Mutating a nanobody against a mycobacterial tryptophanase

A helix-borne tryptophan, with its broad indole ring and hydrogen-bonding NH, is the most distinctive residue of this site on a protein annotated as a tryptophanase from Mycobacteriaceae. The binder was a nanobody, numbered here sequentially along its chain rather than by an antibody scheme. Every structure and outcome below came from computer prediction, and nothing was measured in an assay.

Target sequence: MSATTEHQIAWELADALNQHLTVEDRAVVYMNLGSAHHSAAIRRLLHVALRAQVGLSASILDQLQVWCRVCRREDDFAPLLARLRQPTSSRGLPRPGGVSRGMP

Starting nanobody: EVQLVESGGGLVQAGESLRLSCAASGSISSILVMGWYRQPPGKQREGVAAIHIFGSAEYAESVKGRFAISKANAKNTVYLQMNSLRPEDTAVYYCKVYSLYGNYWGQGTQVTVSS

Predicted starting complex, target first:
Amino acid sequence: MSATTEHQIAWELADALNQHLTVEDRAVVYMNLGSAHHSAAIRRLLHVALRAQVGLSASILDQLQVWCRVCRREDDFAPLLARLRQPTSSRGLPRPGGVSRGMP
Amino acid sequence: EVQLVESGGGLVQAGESLRLSCAASGSISSILVMGWYRQPPGKQREGVAAIHIFGSAEYAESVKGRFAISKANAKNTVYLQMNSLRPEDTAVYYCKVYSLYGNYWGQGTQVTVSS
């Protein structure tokens, strides 16, 4: 994945999650973007999405999965992406609060 | 809270230059990124350039080589030098700040490039 594509994903995630960012989140995200550490910014943003239970589109999740493969980040990111897909793979029910189910 | 004051817009002919300024005040120590967006007539607002707290800059592909973003740290002011202007650069230009506490927009300044 080119730096431009990773950069674009990071900014799009930051904009989409803006209302869910704490002060600490914002410091981590924007400082890493300014340092060209796009993967660190993306990692923080994915944790924000999980914490705030924000649904990401299948298109964004697919782009992130491709990015993980190209950049050899599966060990760090595949578990996060799998957790972000869980509400779409459950039995069509709303996301259950506070109850974990096994690995997808 | 951050307050932003833009200036420097106007009417110019194609090929000419303009320099936009955006002065920040208020909680300026919390600013992480300052940048410029533009909204061409009848189109969605789009990013133009951004400068990060440590000085690195980013540009939209359509303006690379023509526009330059810079900052004057002592004045908490960001500048957008716009060279080789084209009619397609006609837009309302907005300053935007990304801070620890939120994102803030200026009121916008009109840039009109006639052929």

In the starting model, CDR1 lay against the target's W11, Y30 and M31. CDR2 covered target H7, W11 and the stretch from M31 to G34, while CDR3 reached W11, N18, V23, R26, A27 and Y30. All mutations were in the binder, and each variant was built on and compared with the current lead, initially this starting design.

The first variant was L32M, at a CDR1 leucine that rested against target Y30 and M31. With it introduced, predicted binding stayed about the same, and the lead was unchanged. Methionine kept both partners, as suits a similarly sized hydrophobic residue. Elsewhere, binder N103 gained a hydrogen bond to target Y30, while binder V33, H52 and I53 each gave up an interaction.

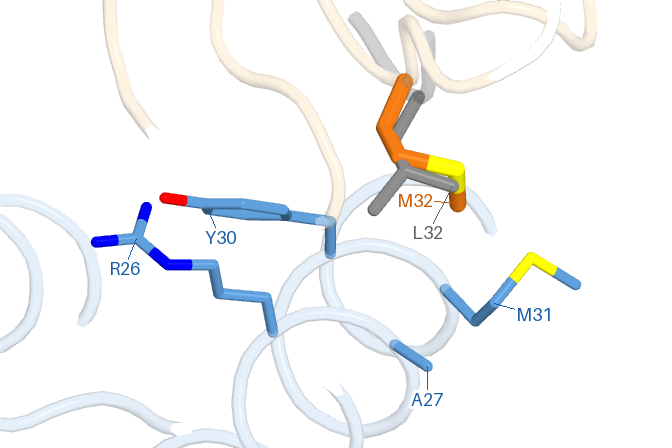
L32M with target R26, A27, Y30 and M31, showing the old side chain in gray, the new one in orange and target residues in blue. Throughout, dashed lines are the polar contacts of just the one model drawn; some don't hold up in repeat predictions, and the text doesn't count them.

V33W+H52T changed a valine touching target W11 and Y30, and a histidine that contacted target W11, L33 and G34 and hydrogen-bonded to the G34 backbone. The computed outcome was a large loss of binding, and the pair was dropped. The complex could not be modelled reliably. Tryptophan may have crowded the site, or threonine may have covered too little of it, but the two effects were not separated.

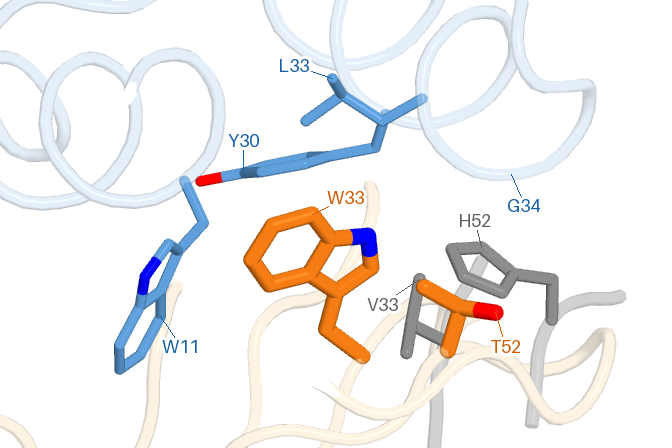
V33W+H52T with target W11, Y30, L33 and G34.

I53W replaced a CDR2 isoleucine that leaned on target M31. The predicted effect on binding was essentially null, so it was not kept. The tryptophan found no consistent partner, suggesting that the original contact contributed little.

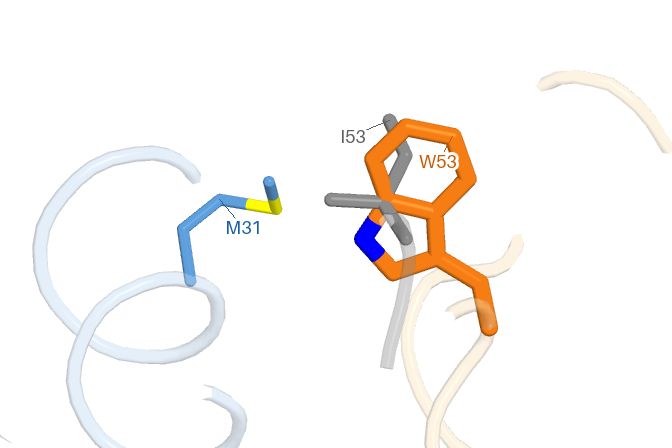
I53W with target M31.

Y98R altered a CDR3 tyrosine lying against target W11 and Y30. The modelled interaction suffered badly, and the lead stayed put. No dependable pose emerged. One possible reason was that a long, positively charged side chain fitted poorly beside these rings and near the target's own R26.

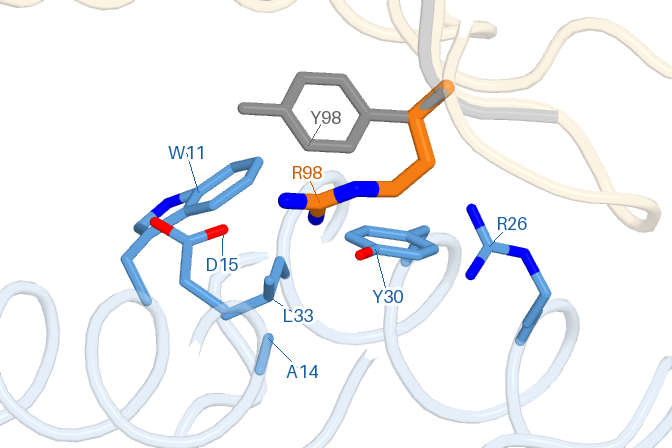
Y98R laid onto the earlier design's pose, with target W11, A14, D15, R26, Y30 and L33.

Y101M swapped out the CDR3 tyrosine that contacted target V23. Once it was introduced, expected binding remained about level, and it was set aside. Methionine only grazed target V23 and R26, so an aromatic ring seemed dispensable here.

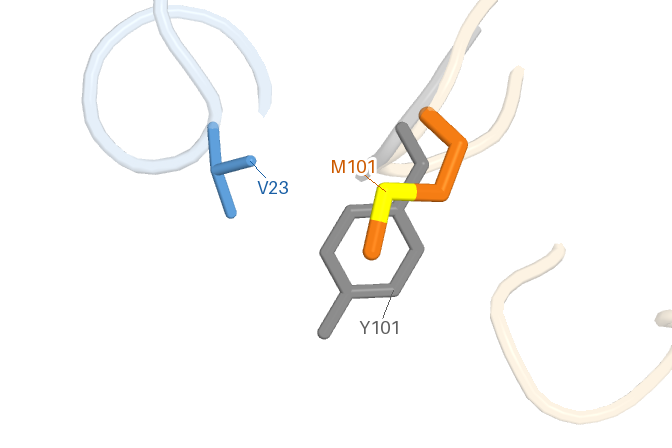
Y101M with target V23.

L32M+Y98D combined changes to the leucine on target Y30 and M31 and the tyrosine on target W11 and Y30. The outcome was no real change in predicted binding, and the lead was retained. However, the nanobody docked differently, with M32 against target V66 and R69 and D98 lacking a stable partner. The tie therefore did not show that aspartate was tolerated in the original arrangement.

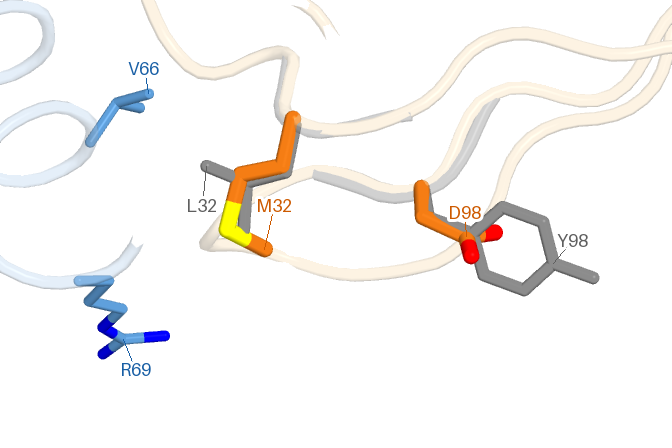
L32M+Y98D with the old binder laid onto the new pose, and target V66 and R69.

G102T added a side chain to a CDR3 glycine whose backbone hydrogen-bonded to target R26. The computed effect on binding was unfavorable, so glycine stayed. The variant's placement was uncertain. Glycine permits backbone angles that a beta-branched threonine resists, and the loop may have needed that freedom.

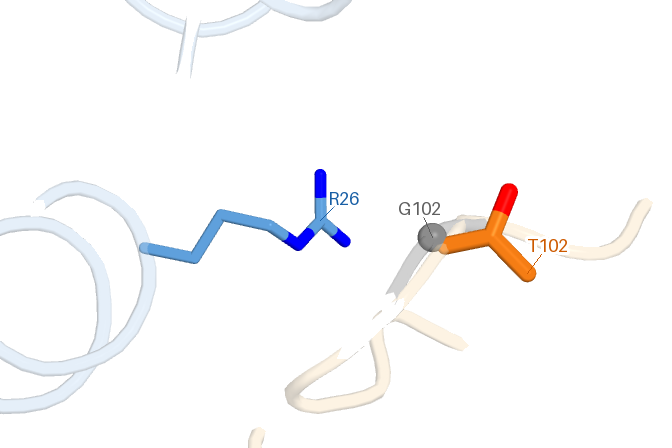
G102T with target R26.

Y101R returned to the tyrosine beside target V23. The predicted interaction was largely unaffected, and the mutation was not adopted. Arginine just brushed target V23 and R26. The pose shifted, with binder N103 gaining a hydrogen bond to target Y30 and binder H52 losing its bond to the G34 backbone. Tolerance of both methionine and arginine suggested a permissive edge position.

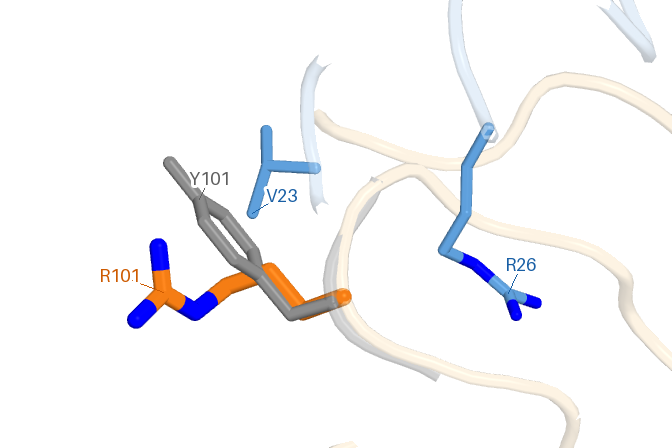
Y101R with target V23 and R26.

L32A+E58D shortened both the leucine on target Y30 and M31 and a CDR2 glutamate that touched target H7 and hydrogen-bonded to H7 and W11. With these introduced, modelled binding weakened, and both were discarded. No convincing complex was obtained. Less hydrophobic surface or a carboxylate with less reach could each have been responsible.

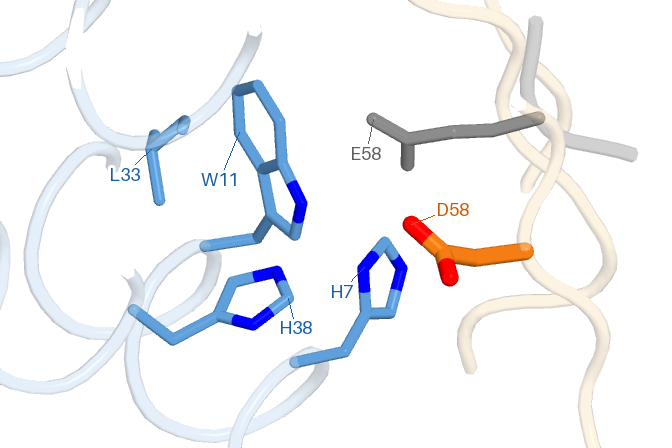
E58D with target H7, W11, L33 and H38.

S56R changed a CDR2 serine that hydrogen-bonded to the backbone of target G34. The outcome was a predicted gain in binding, and this variant became the current lead. Arginine bonded to the backbones of both target L33 and G34 and rested against A36 in the following loop. Carbonyls at the end of a helix often lack partners, and a long side chain with several hydrogen-bond donors was probably well suited to them.

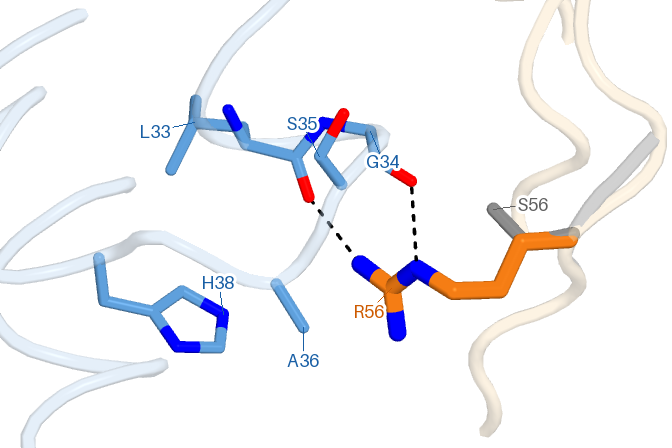
S56R with target L33, G34, S35, A36 and H38.

L100G removed a CDR3 side chain that sat on target V23 and A27, at a position whose backbone hydrogen-bonded to R26 in the current lead. The expected effect on binding was strongly unfavorable, so leucine was retained. The model could not settle on a pose. Glycine presumably left that small hydrophobic patch uncovered and may also have loosened the loop.

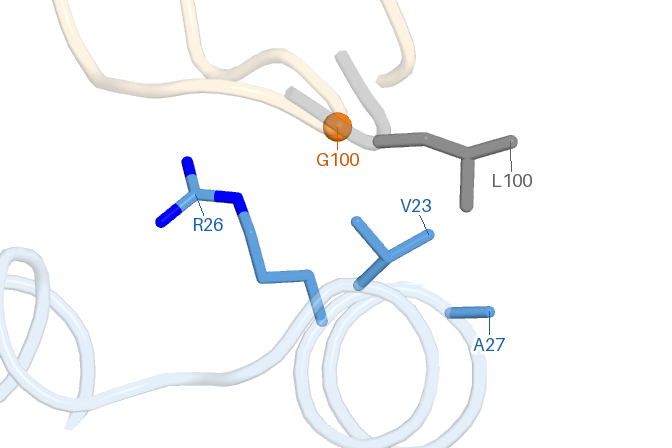
L100G with target V23, R26 and A27.

H52Y enlarged the histidine that touched target W11, L33 and G34 and bonded to the G34 backbone. The computed interaction benefited, and H52Y joined S56R in the lead. Tyrosine kept the same neighbors but hydrogen-bonded to target W11 instead, while binder E58 lost its own bond to W11. A larger ring with a polar tip probably covered this surface better while also satisfying the indole.

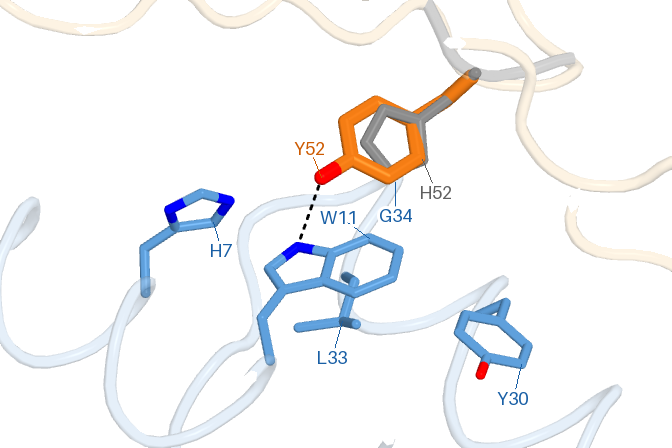
H52Y with target H7, W11, Y30, L33 and G34.

Y52L then replaced that tyrosine, with its hydrogen bond to target W11 and its contacts with W11, L33 and G34. With leucine introduced, predicted binding fell sharply, so tyrosine stayed. No trustworthy pose remained. Hydrophobicity alone was apparently insufficient: both histidine and tyrosine offered a flat ring and a hydrogen-bonding group, and leucine offered neither.

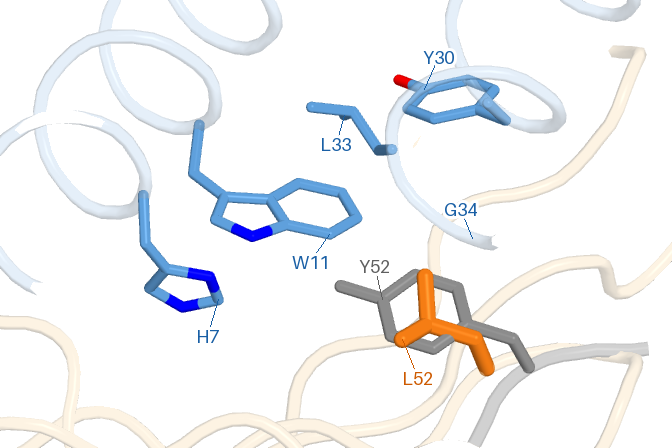
Y52L with target H7, W11, Y30, L33 and G34.

Y59L+Y98N changed a CDR2 tyrosine with no consistent target contact and the CDR3 tyrosine against target W11 and Y30. The modelled outcome was a gain in binding, and both were carried forward. L59 still had no regular partner, whereas N98 kept both ring contacts and added a hydrogen bond to Y30. The pose shifted, and binder E58 traded its hydrogen bond to target H7 for one to H38. A compact, neutral amide may have suited position 98 better than the charged residues tried earlier, although Y59L could also have contributed.

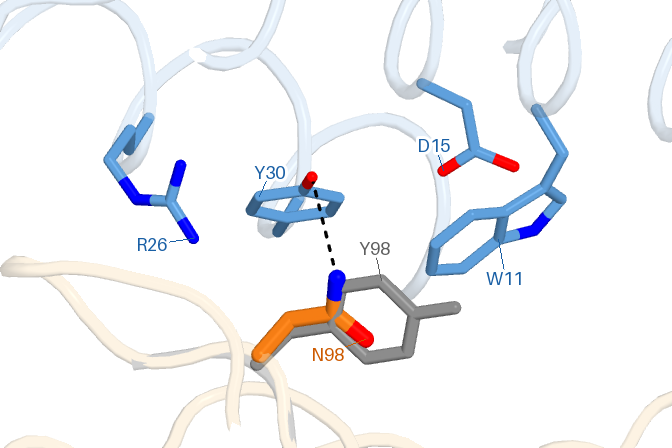
Y98N with target W11, D15, R26 and Y30.

L100E put a charge in place of the leucine that covered target V23 and A27 and bonded through its backbone to R26. The predicted effect on binding was very unfavorable, and it was rejected. The binder could not be placed with any certainty. Nearby target R26 apparently did not compensate, and together with the glycine result this pointed to a need for a nonpolar side chain.

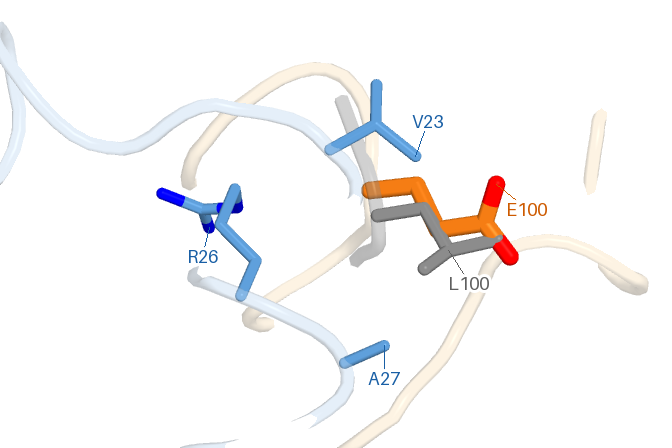
L100E laid onto the earlier design's pose, with target V23, R26 and A27.

S99T+N103S changed a serine whose backbone hydrogen-bonded to target R26 and an asparagine that bonded to target N18 and R26. The computed interaction benefited, and the pair entered the lead. T99 made only glancing contact with R26, and S103 kept just the bond to N18. These contacts did not explain the gain, and neither mutation was tried alone.

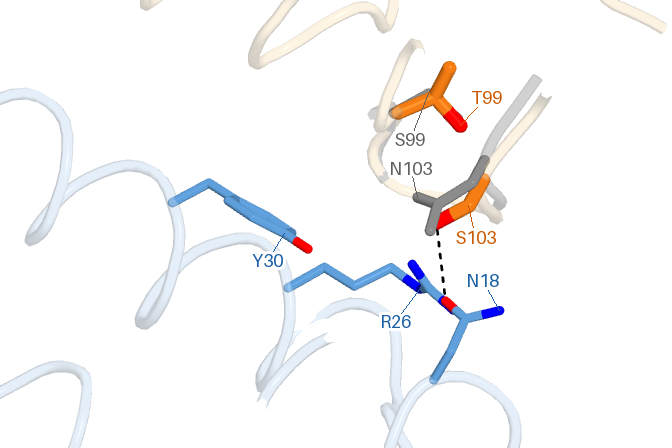
S99T+N103S with target N18, R26 and Y30.

R56W+Y101F replaced the arginine that bonded to the target's L33 and G34 backbones and touched G34 and A36, along with the tyrosine on target V23. With both introduced, expected binding weakened greatly, and the lead stood. W56 still lay against G34 and A36 but made neither hydrogen bond, F101 stayed on V23, and binder A60 lost contact with target Q8. Given the earlier tolerance at position 101, the missing backbone bonds were the likelier cause, though this was not isolated.

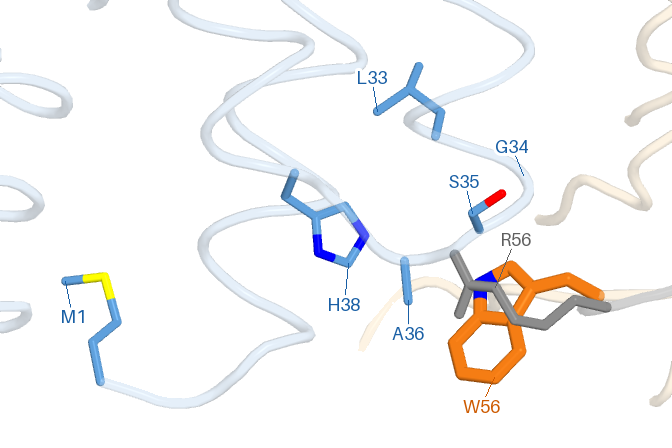
R56W with target M1, L33, G34, S35, A36 and H38.

F54L changed a CDR2 phenylalanine resting on target M31. The outcome was no real change in predicted binding, so phenylalanine stayed. Leucine made no lasting contact, which suggested, as I53W had, that CDR2 gained little from touching M31.

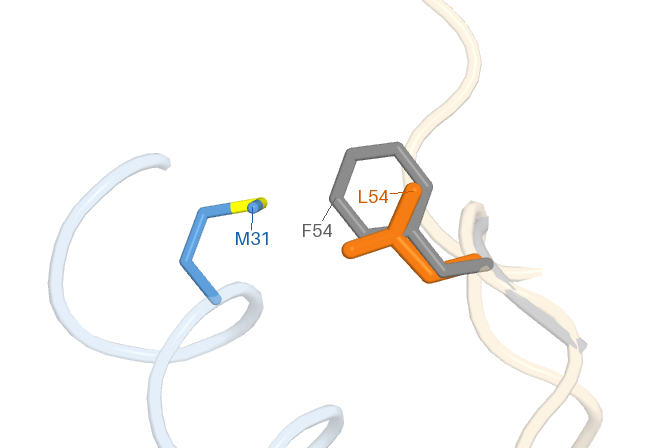
F54L with target M31.

The best design overall was H52Y+S56R+Y59L+Y98N+S99T+N103S. It was predicted to bind far better than the start, with a confidently modelled interface.

Final nanobody: EVQLVESGGGLVQAGESLRLSCAASGSISSILVMGWYRQPPGKQREGVAAIYIFGRAELAESVKGRFAISKANAKNTVYLQMNSLRPEDTAVYYCKVNTLYGSYWGQGTQVTVSS

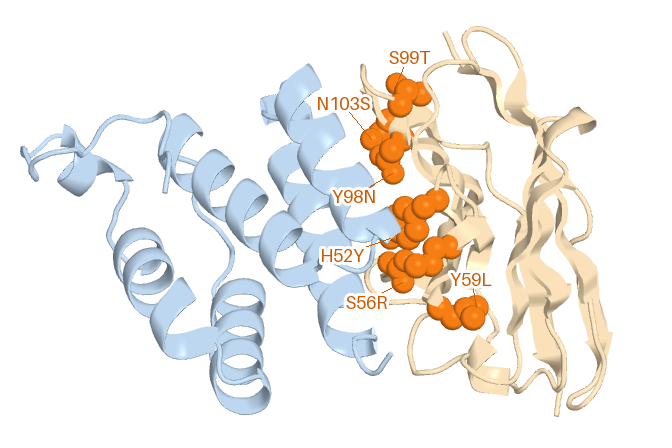
The whole final complex, with the target in pale blue, the binder in pale orange and side chains that differ from the start as orange spheres.

For this target, the predictions favored a ring with a polar tip at binder position 52, ideally tyrosine, against target W11, L33 and G34. They favored arginine at 56 to hydrogen-bond to the target's L33 and G34 backbones, and leucine at 100 to cover target V23 and A27. Glycine was preferred over threonine at 102. Asparagine at 98, bonding to target Y30, and the T99 and S103 combination were also favored, though each was seen only in a double mutant.

The final model had further support from binder L32 and V33 on target Y30, and from binder residues 58 to 61 along target H7, Q8, W11 and H38. Target D15 took a hydrogen bond from binder Y37 and a salt bridge from binder K96, neither of which was tested by mutation. Binder positions 53, 54 and 101 looked forgiving but yielded no gain. The predictions argued against leucine at 52, arginine at 98, and glycine or glutamate at 100, and, with less certainty about the culprit, against tryptophan at 33 or 56, threonine at 52, and shortening 32 and 58 together.